User: The target is a transthyretin/hydroxyisourate hydrolase domain-containing protein from Pseudomonadota.

Target sequence: MQTISVHVVDVANGLVARNMRVDVLFHEAGQWRELVSGTVGGNGLVAAIEGVAEPMGAGRYELRLHVADYYRARGTALPEPAFMDVQVFRFAVADTTRHYHLPVKLTPWGLSCFRGA

Starting antibody Fv, numbered sequentially along each chain: VH: QVQLLESGGKLVKPGGSLRLSCAASGFTFSGDESIWIRQAPGKGLEWISYIAYSSSYKIYADSLMGRFTISRDNAKNSLYLQMNSLRTEDTAVYYCARLAYLVNLWTDEIILETHWGQGTLVTVSS VL: DIVMTQSPLSLPVTPGEPASISCRSSQSLLEGYSNDEFEWYLQKPGQSPQLLIYLLSNRFSGVPDRFSGSGSGTDFTLKISRVEAEDAGVYYCMQDINGRWTFGGGTKVEIK

Folding the sequences together gives this model.
């Protein structure tokens, strides 16, 4: 049974990126369709993504991270336009029997996202 | 160590106004989301309001919207609650609380840093 | 609006015996865009509330290991493996959704 998890850390402040909006989209029929949206919780995970009851299918996915809004809510001075506004990470699920974990570590100036397991 | 101290609670007549303050002191303060909570005599805890660090995001308990305003002055490490049009049911001990979810970047361990004040009593009575 | 319902409302306990407090949320922690934070607090007589458990099961600094939290979905439990006299007070569950806190009604633990 395939599931996806996302864990978001604000490296610039040494904090869980709590309350950052995260969207997950699926590529279908030439377009990106939103599957789920949620916010990062105190455990660093997005419960809405963890809470999807049905298996996600094989195919192409897109993660959207609302980085600028997060840092603005923290009072971080950002340039206009912000260097990173809504950041995108695209990935594919081929093996629907596996869990896909996506750790994210970010600053206002960059992010690291990869499949951690 | 961080200490939170609420002040400004007193006896006020119905319809009056009152401003509560919550002063933070301490050598290390990690950044915070801040909250007001109240407890009427003999009753449970009731959340009042929340403010993000930048003040860009504020929310209020539905029954109190429009009468109370949360604010903060980060340069003074202070949190405020402006209470207007006070009613007898607003009689309570008012607590401020602050929190941050810290991450150890080597271990990914999450630790909650949180502090509550000792409370300040607001009495609304004729 | 989310309602947190605690049971029992009052819990007399003999020292050394286990105790269990339940909390039920009207909305699953797995729904929507919540921060999924669930906490247990103890308020001893004449004191401000003290955090015991955060993120469902993590003991806060200085909390004895006789306290444990568990649960998922809408049902949550705080257990005390061996109640001591200092554990008397009112216990509250709390759910934090995007900065909106909802407390349970409280469970008064009394030492017999």
């Amino acid at each position: 049974m395939q599931t996806i998890s996302v864990h978001v850390v604000d490296v610039a402040n040494g904090l869980v990126a709590r309350n950052m909006r995260v969207d997950v989209l699926f590529h279908e029929a030439g377009q990106w369709r939103e599957l789920v949206s949620g916010t990062v919780g105190g455990n660093g995970l997005v419960a809405a993504i963890e809470g999807v009851a049905e298996p996600m299918g094989a195919g192409r996915y897109e993660l959207r991270l609302h980085v600028a809004d997060y840092y603005r809510a923290r009072g971080t001075a950002l340039p206009e336009p912000a260097f990173m506004d809504v950041q995108v990470f695209r990935f594919a699920v081929a093996d629907t029997t596996r869990h896909y974990h996506l750790p994210v570590k970010l600053t206002p100036w960059g992010l690291s996202c990869f499949r951690g397991a | 160590q961080v200490q939170l101290l609420e002040s400004g609670g007193k006896l006020v007549k119905p319809g009056g106004s009152l401003r509560l303050s919550c002063a933070a002191s301490g050598f290390t303060f990690s950044g915070d989301e801040s909250i007001w909570i109240r407890q009427a005599p003999g009753k449970g805890l009731e959340w009042i309001s929340y403010i993000a660090y930048s003040s860009s995001y504020k929310i209020y308990a539905d029954s109190l919207m429009g009468r109370f305003t949360i604010s903060r002055d980060n340069a003074k490490n202070s949190l405020y609650l402006q209470m207007n049009s006070l009613r007898t049911e607003d009689t309570a001990v008012y607590y401020c609380a602050r929190l941050a979810y810290l991450v150890n970047l080597w271990t990914d361990e999450i630790i909650l840093e949180t502090h509550w004040g000792q409370g300040t009593l607001v009495t609304v009575s004729s | 609006d989310i309602v947190m319902t605690q049971s029992p409302l009052s819990l007399p306990v003999t020292p050394g015996e286990p105790a269990s407090i339940s909390c039920r949320s009207s909305q699953s922690l797995l729904e929507g865009y919540s921060n999924d934070e669930f906490e247990w607090y103890l308020q001893k007589p004449g004191q401000s509330p003290q955090l015991l458990i955060y993120l469902l099961s993590n003991r806060f600094s200085g909390v004895p290991d006789r306290f444990s939290g568990s649960g998922s979905g809408t049902d949550f439990t705080l257990k005390i493996s061996r109640v001591e006299a200092e554990d008397a007070g009112v216990y509250y569950c709390m759910q934090d959704i995007n900065g909106r806190w909802t407390f349970g009604g409280g469970t008064k633990v009394e030492i017999k």

Model: All structures and binding changes here are computed rather than measured, reflecting how a prediction rates each variant's interface.

User: Is heavy-chain Tyr101Thr a gain or a loss for binding?

Model: A large predicted loss. In CDR-H3, Tyr101 makes a backbone hydrogen bond with target Val16 and packs against Val16, Arg18 and Gly42. The threonine variant has no reliable pose, suggesting that a small side chain cannot replace the ring's broad surface.

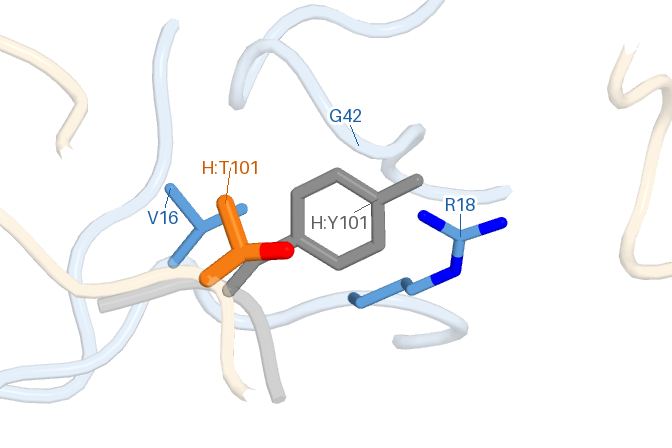
Heavy-chain Tyr101Thr beside target Val16, Arg18 and Gly42, with the old side chain gray, the new one orange and target residues blue. Each close-up shows one of several predicted models, with close polar atoms joined by dashes; the text follows the consensus of the predictions, so the two can differ.

User: Determine whether binding rises after light-chain Gly99Asn.

Model: Yes, it is predicted to rise. This CDR-L3 glycine only grazes target Arg18, whereas asparagine hydrogen-bonds to Arg18 and Asn19. Its amide, both donor and acceptor, seems well suited to this polar patch, although light-chain Glu37 stops packing against Arg18. This becomes the running best.

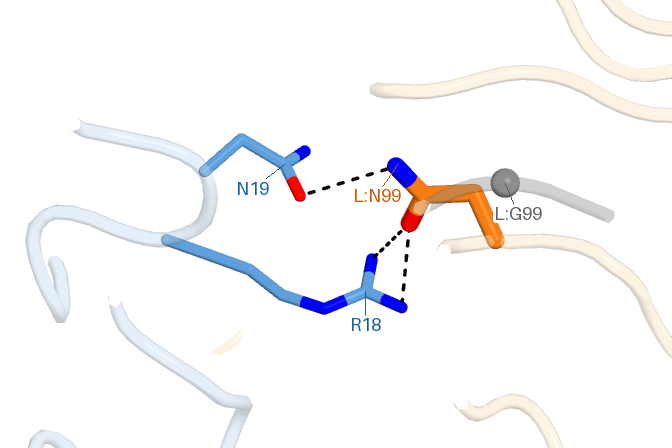
Light-chain Gly99Asn with target Arg18 and Asn19.

User: Does heavy-chain Ser54Thr + Asp108Tyr bind less well than the running best?

Model: Yes, less well in the prediction. In CDR-H2, Thr54 stays against target Ala73 but loses serine's hydrogen bond to the Arg72 backbone. In CDR-H3, Tyr108 trades a salt bridge with target Lys105 for packing against Val9 and Lys105. Losing the charge pair may hurt, but neither mutation is isolated.

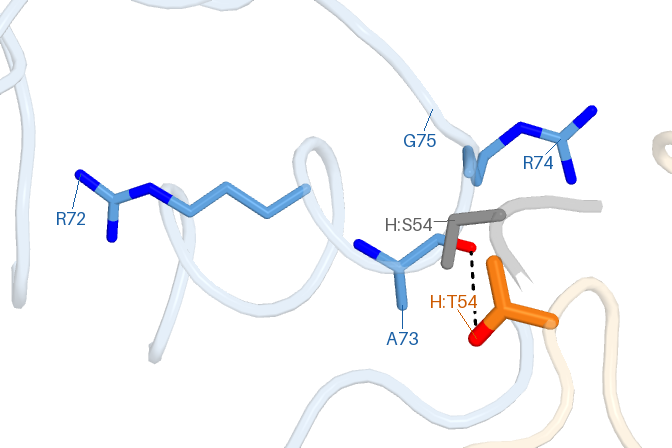
Heavy-chain Ser54Thr beside target Arg72 to Gly75.

User: How does heavy-chain Ser54Met + Tyr101Ala + Ile110Val, with light-chain Leu55Phe, compare with the running best?

Model: Its predicted affinity falls far short, and no dependable pose emerges. The mutations disturb Ile110's packing against target Val16 and Asn43, and Leu55's against Gly42 and Asn43. Removing the Tyr101 ring again could be explanation enough, though the others may contribute.

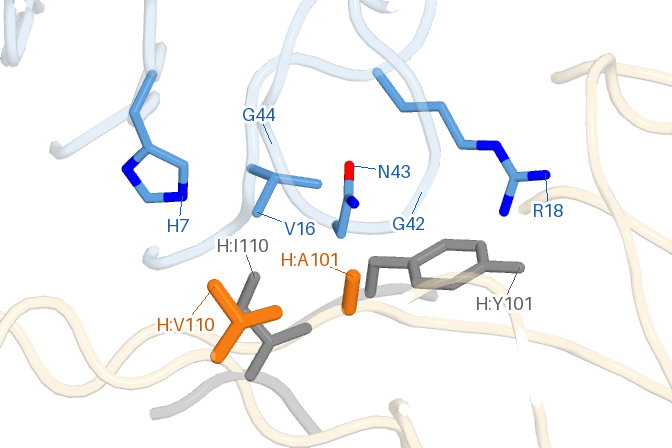
Heavy-chain Tyr101Ala + Ile110Val near target Val16, Arg18, Gly42 and Asn43.

User: Is heavy-chain Ser54Leu a gain or a loss?

Model: Seemingly neither; a predicted wash. Leucine keeps the backbone hydrogen bond and packing with target Ala73, so serine's hydroxyl appears dispensable. Light-chain Ser34 also gains a hydrogen bond to target Glu50. The running best stays.

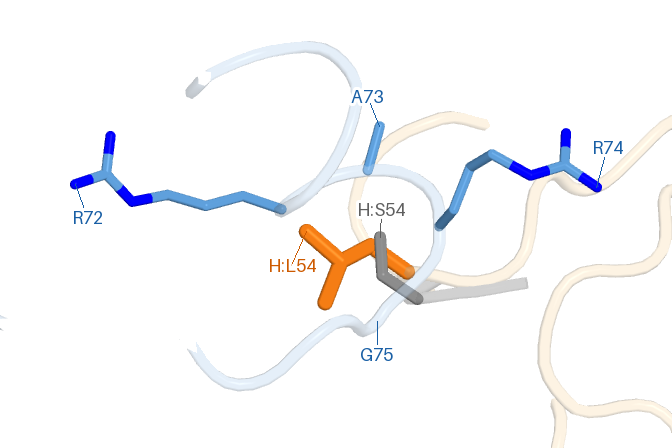
Heavy-chain Ser54Leu next to target Arg72 to Gly75.

User: Does binding rise after heavy-chain Leu105Arg with light-chain Tyr33Trp + Glu37Tyr + Asp96Ala?

Model: No, predicted binding falls steeply, and the model cannot place the antibody reliably. Previously, Leu105 packs against target Val11, Tyr33 skims Ala47, Glu37 hydrogen-bonds to the Gly42 backbone, and Asp96 forms a salt bridge with Arg18. Putting charge on a hydrophobic contact and removing acids near an arginine are both plausible causes.

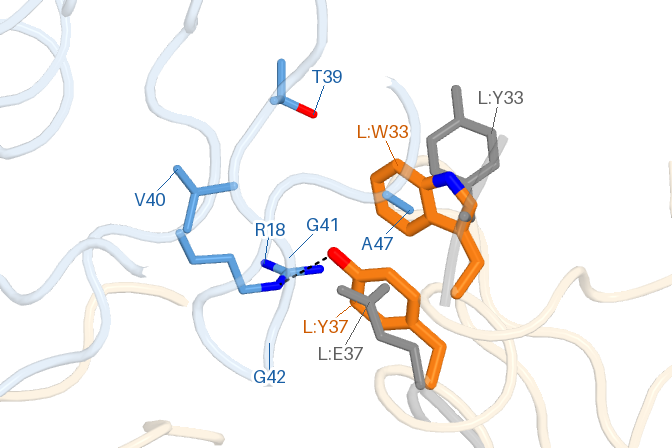
Light-chain Glu37Tyr + Tyr33Trp with target Arg18, Gly41, Gly42 and Ala47.

User: Does heavy-chain Ser54Ala with light-chain Gly32Arg + Asp36Thr + Asn98Tyr bind less well than the running best?

Model: No, about as well by prediction. Arg32 gains a hydrogen bond to target Thr3 and packs against His99, while Tyr98 reaches Ala47. However, Thr36 loses aspartate's hydrogen bond to Asn43, and Ala54 retains only packing with Ala73. These shifts may cancel, and none is kept.

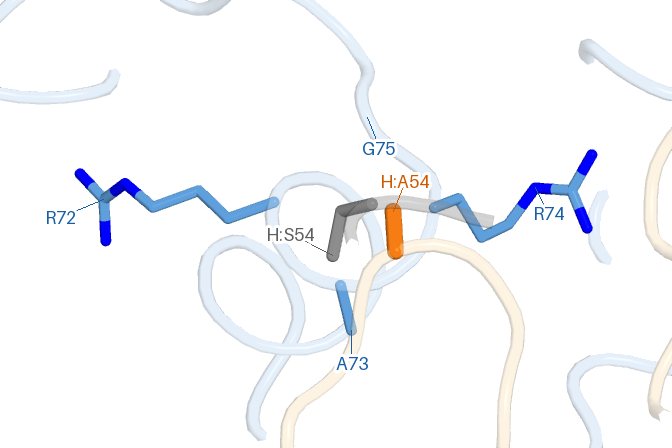
Heavy-chain Ser54Ala alongside target Arg72 to Gly75.

User: How does heavy-chain Ser54Arg + Tyr101Thr with light-chain Gly32Lys + Tyr33Asp compare?

Model: It falls far short in predicted affinity, with no trustworthy pose. Gly32 and Tyr33 have only glancing contacts near target Ala47 to lose. Tyr101Thr is similarly damaging alone, so the result says little about the new charges.

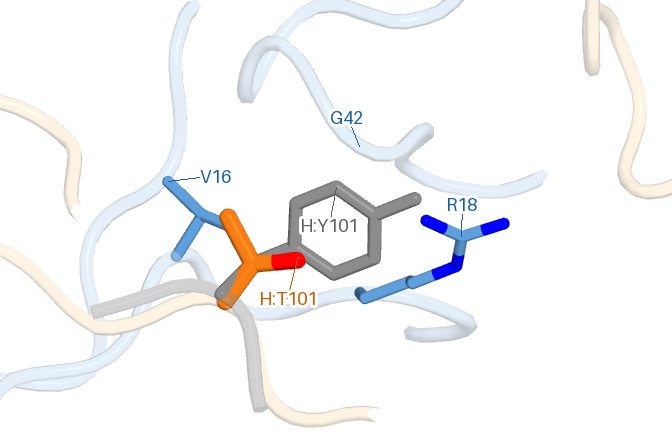
Heavy-chain Tyr101Thr with target Val16, Arg18 and Gly42.

User: Is heavy-chain Leu99Phe a gain or a loss?

Model: A large predicted gain. This CDR-H3 leucine hardly reaches target Arg18, but phenylalanine packs against it. An aromatic face suits arginine's flat, charged group, possibly through a cation–π interaction. Heavy-chain Glu33 also gains a hydrogen bond to target Asn19. This is the new running best.

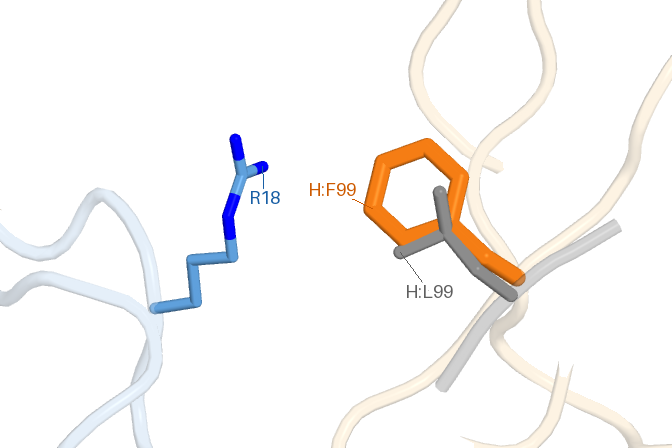
Heavy-chain Leu99Phe beside target Arg18.

User: Determine whether binding rises after heavy-chain Ser56Tyr + Ile110Thr.

Model: No, it falls sharply in the prediction. Tyr56 adds packing against target Ala73, but Thr110 keeps only Val16 and loses Asn43. Heavy-chain Val103 also loses Val16, and Tyr53 loses Gly75. A smaller, more polar residue at 110 may loosen the hydrophobic cluster, though Tyr56 could share the blame.

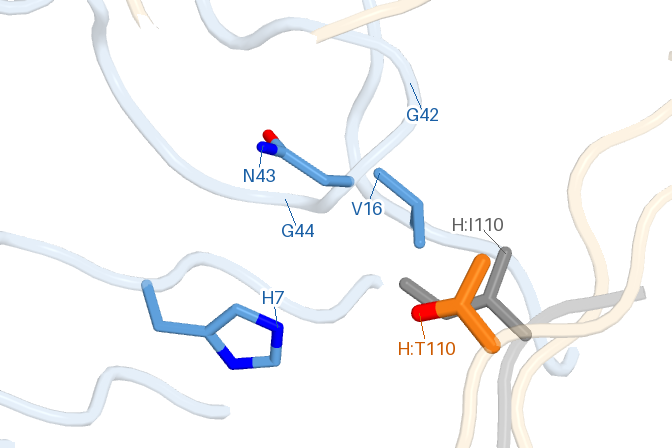
Heavy-chain Ile110Thr near target His7, Val16 and Gly42 to Gly44.

User: Does heavy-chain Ser30Lys + Ser54Ala bind less well than the running best?

Model: No, it is predicted to bind better. In CDR-H1, Ser30 has no stable contact, whereas the longer lysine brushes target Arg74 and Gly75. Ala54 gives up serine's other hydrogen bonds but keeps the backbone pairing and packing with Ala73. These small changes do not clearly explain the gain. Both mutations join the running best.

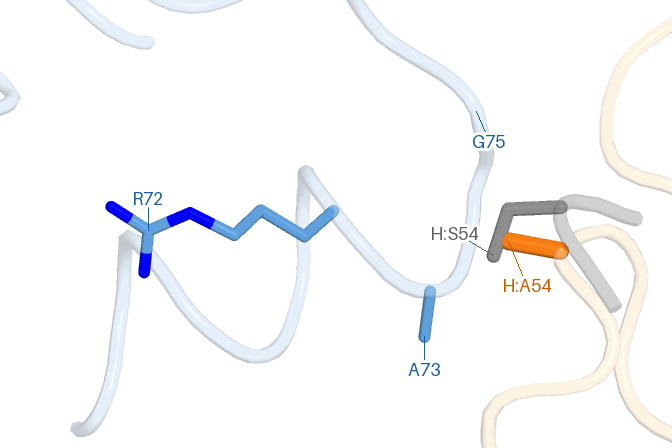
Heavy-chain Ser54Ala with target Arg72, Ala73 and Gly75.

User: How does heavy-chain Glu33Asp compare with the running best?

Model: Its predicted affinity falls short. Aspartate keeps the salt bridges to target Arg18 and Arg74 but loses glutamate's packing against Arg18 and hydrogen bond to Asn19. Heavy-chain Tyr53 and Ala54 also lose their hold on target Gly75 and Ala73. Reach apparently matters as well as charge.

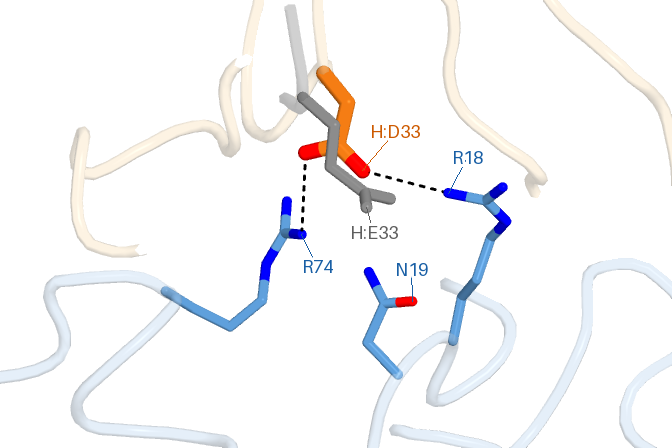
Heavy-chain Glu33Asp among target Arg18, Asn19 and Arg74.

User: Is heavy-chain Ala100Leu with light-chain Glu31Tyr + Asp36Pro + Asn58Lys a gain or a loss?

Model: A predicted gain. Leu100 packs against target Leu15, a hydrophobic partner that alanine only grazes. Tyr31 and Pro36 make slight contact, and Lys58 nothing steady. Light-chain Tyr33 gains packing against target His101, and Ser34 against Asn43 and Leu45, while Glu37 loses its Arg18 salt bridge. No mutation can be credited alone, and all carry forward into the running best.

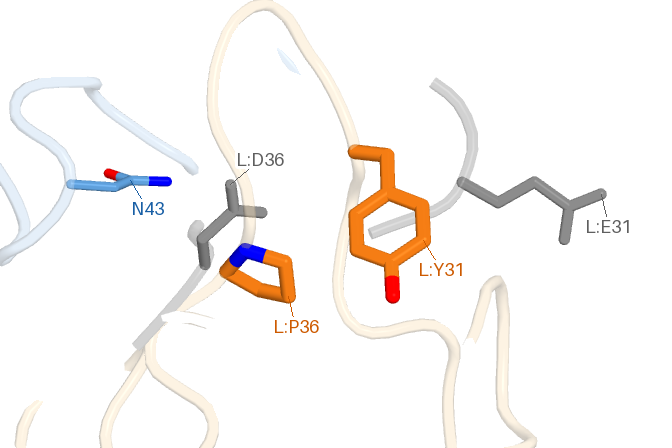
Light-chain Glu31Tyr + Asp36Pro near target Asn43, with the old binder laid onto the new pose.

User: Does binding rise after light-chain Tyr31Phe?

Model: No, predicted binding stays flat. Tyrosine's faint contact with target Glu50 disappears, suggesting that its hydroxyl adds little. The running best keeps Tyr31.

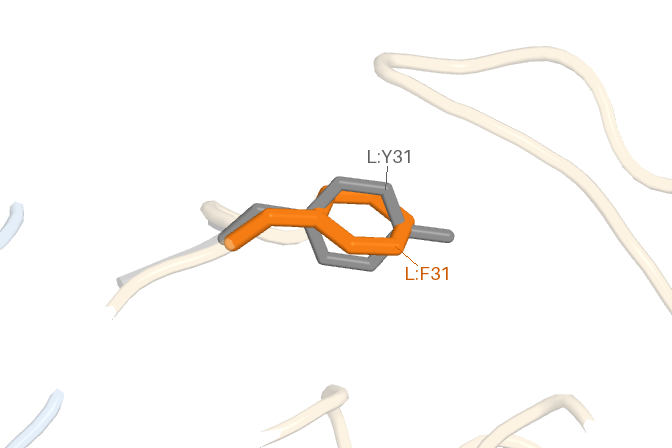
Light-chain Tyr31Phe, with no target residue close enough to draw.

User: Does light-chain Tyr33Ser bind less well than the running best?

Model: No, about as well in the prediction. Serine gives up the ring's packing against target Leu45, His99 and His101, and neighbouring Ser34 loses target Asn43. The contacts do not explain why this costs so little. Tyr33 stays.

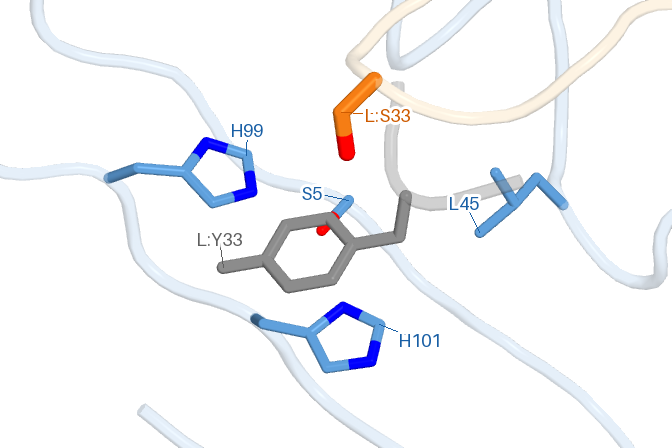
Light-chain Tyr33Ser with target Ser5, Leu45, His99 and His101.

User: How does light-chain Ser34Asn compare with the running best?

Model: It matches closely in predicted affinity. Asparagine loses serine's packing against target Asn43 and Leu45, but light-chain Tyr31 takes over those contacts, and Tyr33 hydrogen-bonds to target His101. CDR-L1 seems able to rearrange and compensate. Ser34 stays.

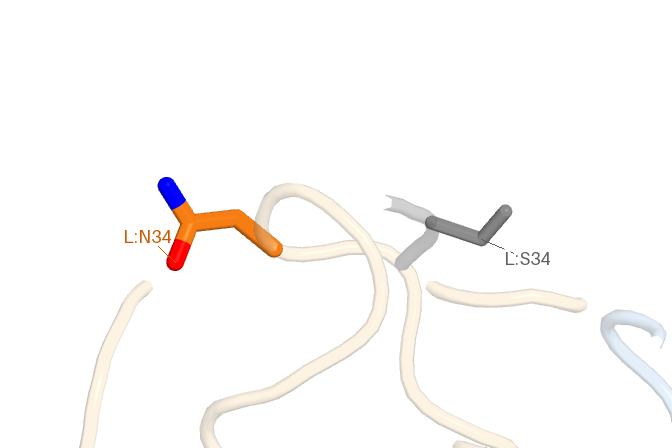
Light-chain Ser34Asn, with the old binder laid onto the new pose and no target residue close enough to draw.

User: Which design is best overall?

Model: The one combining heavy-chain Ser30Lys + Ser54Ala + Leu99Phe + Ala100Leu with light-chain Glu31Tyr + Asp36Pro + Asn58Lys + Gly99Asn. It is predicted to bind far better than the start, with a confidently modelled interface.

Final sequence: VH: QVQLLESGGKLVKPGGSLRLSCAASGFTFKGDESIWIRQAPGKGLEWISYIAYASSYKIYADSLMGRFTISRDNAKNSLYLQMNSLRTEDTAVYYCARFLYLVNLWTDEIILETHWGQGTLVTVSS VL: DIVMTQSPLSLPVTPGEPASISCRSSQSLLYGYSNPEFEWYLQKPGQSPQLLIYLLSKRFSGVPDRFSGSGSGTDFTLKISRVEAEDAGVYYCMQDINNRWTFGGGTKVEIK

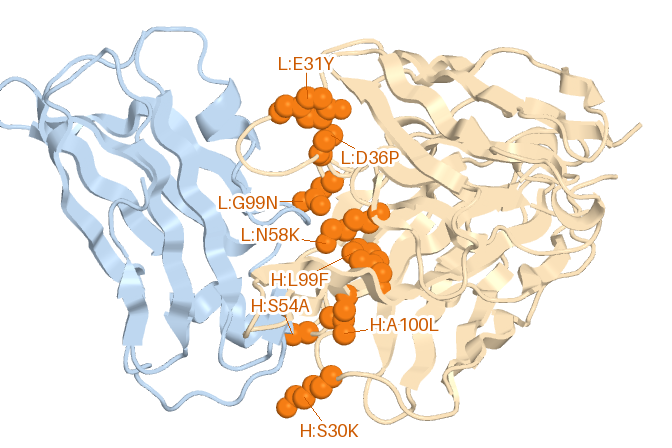
The whole final complex, with the target pale blue, the binder pale orange and side chains that differ from the start as orange spheres.

User: What does this target want from a binder?

Model: The predictions favor surrounding target Arg18 and Asn19 with aromatic and polar partners: rings at heavy-chain 99 and 101, glutamate at heavy-chain 33, and asparagine at light-chain 99.

Along target Val9, Val11, Leu15 and Val16, the favored design places hydrophobic heavy-chain Leu100, Val103, Leu105 and Ile110, with Asp108 pairing with target Lys105, though none of these is tested alone. Heavy-chain 54 meets target Ala73 largely through its backbone and tolerates different side chains, as do light-chain 31, 33 and 34.

The predictions argue against shrinking heavy-chain Tyr101 or shortening heavy-chain Glu33. Less certainly, they discourage polar or charged residues in the hydrophobic cluster, and removing heavy-chain Asp108 or light-chain Glu37 and Asp96.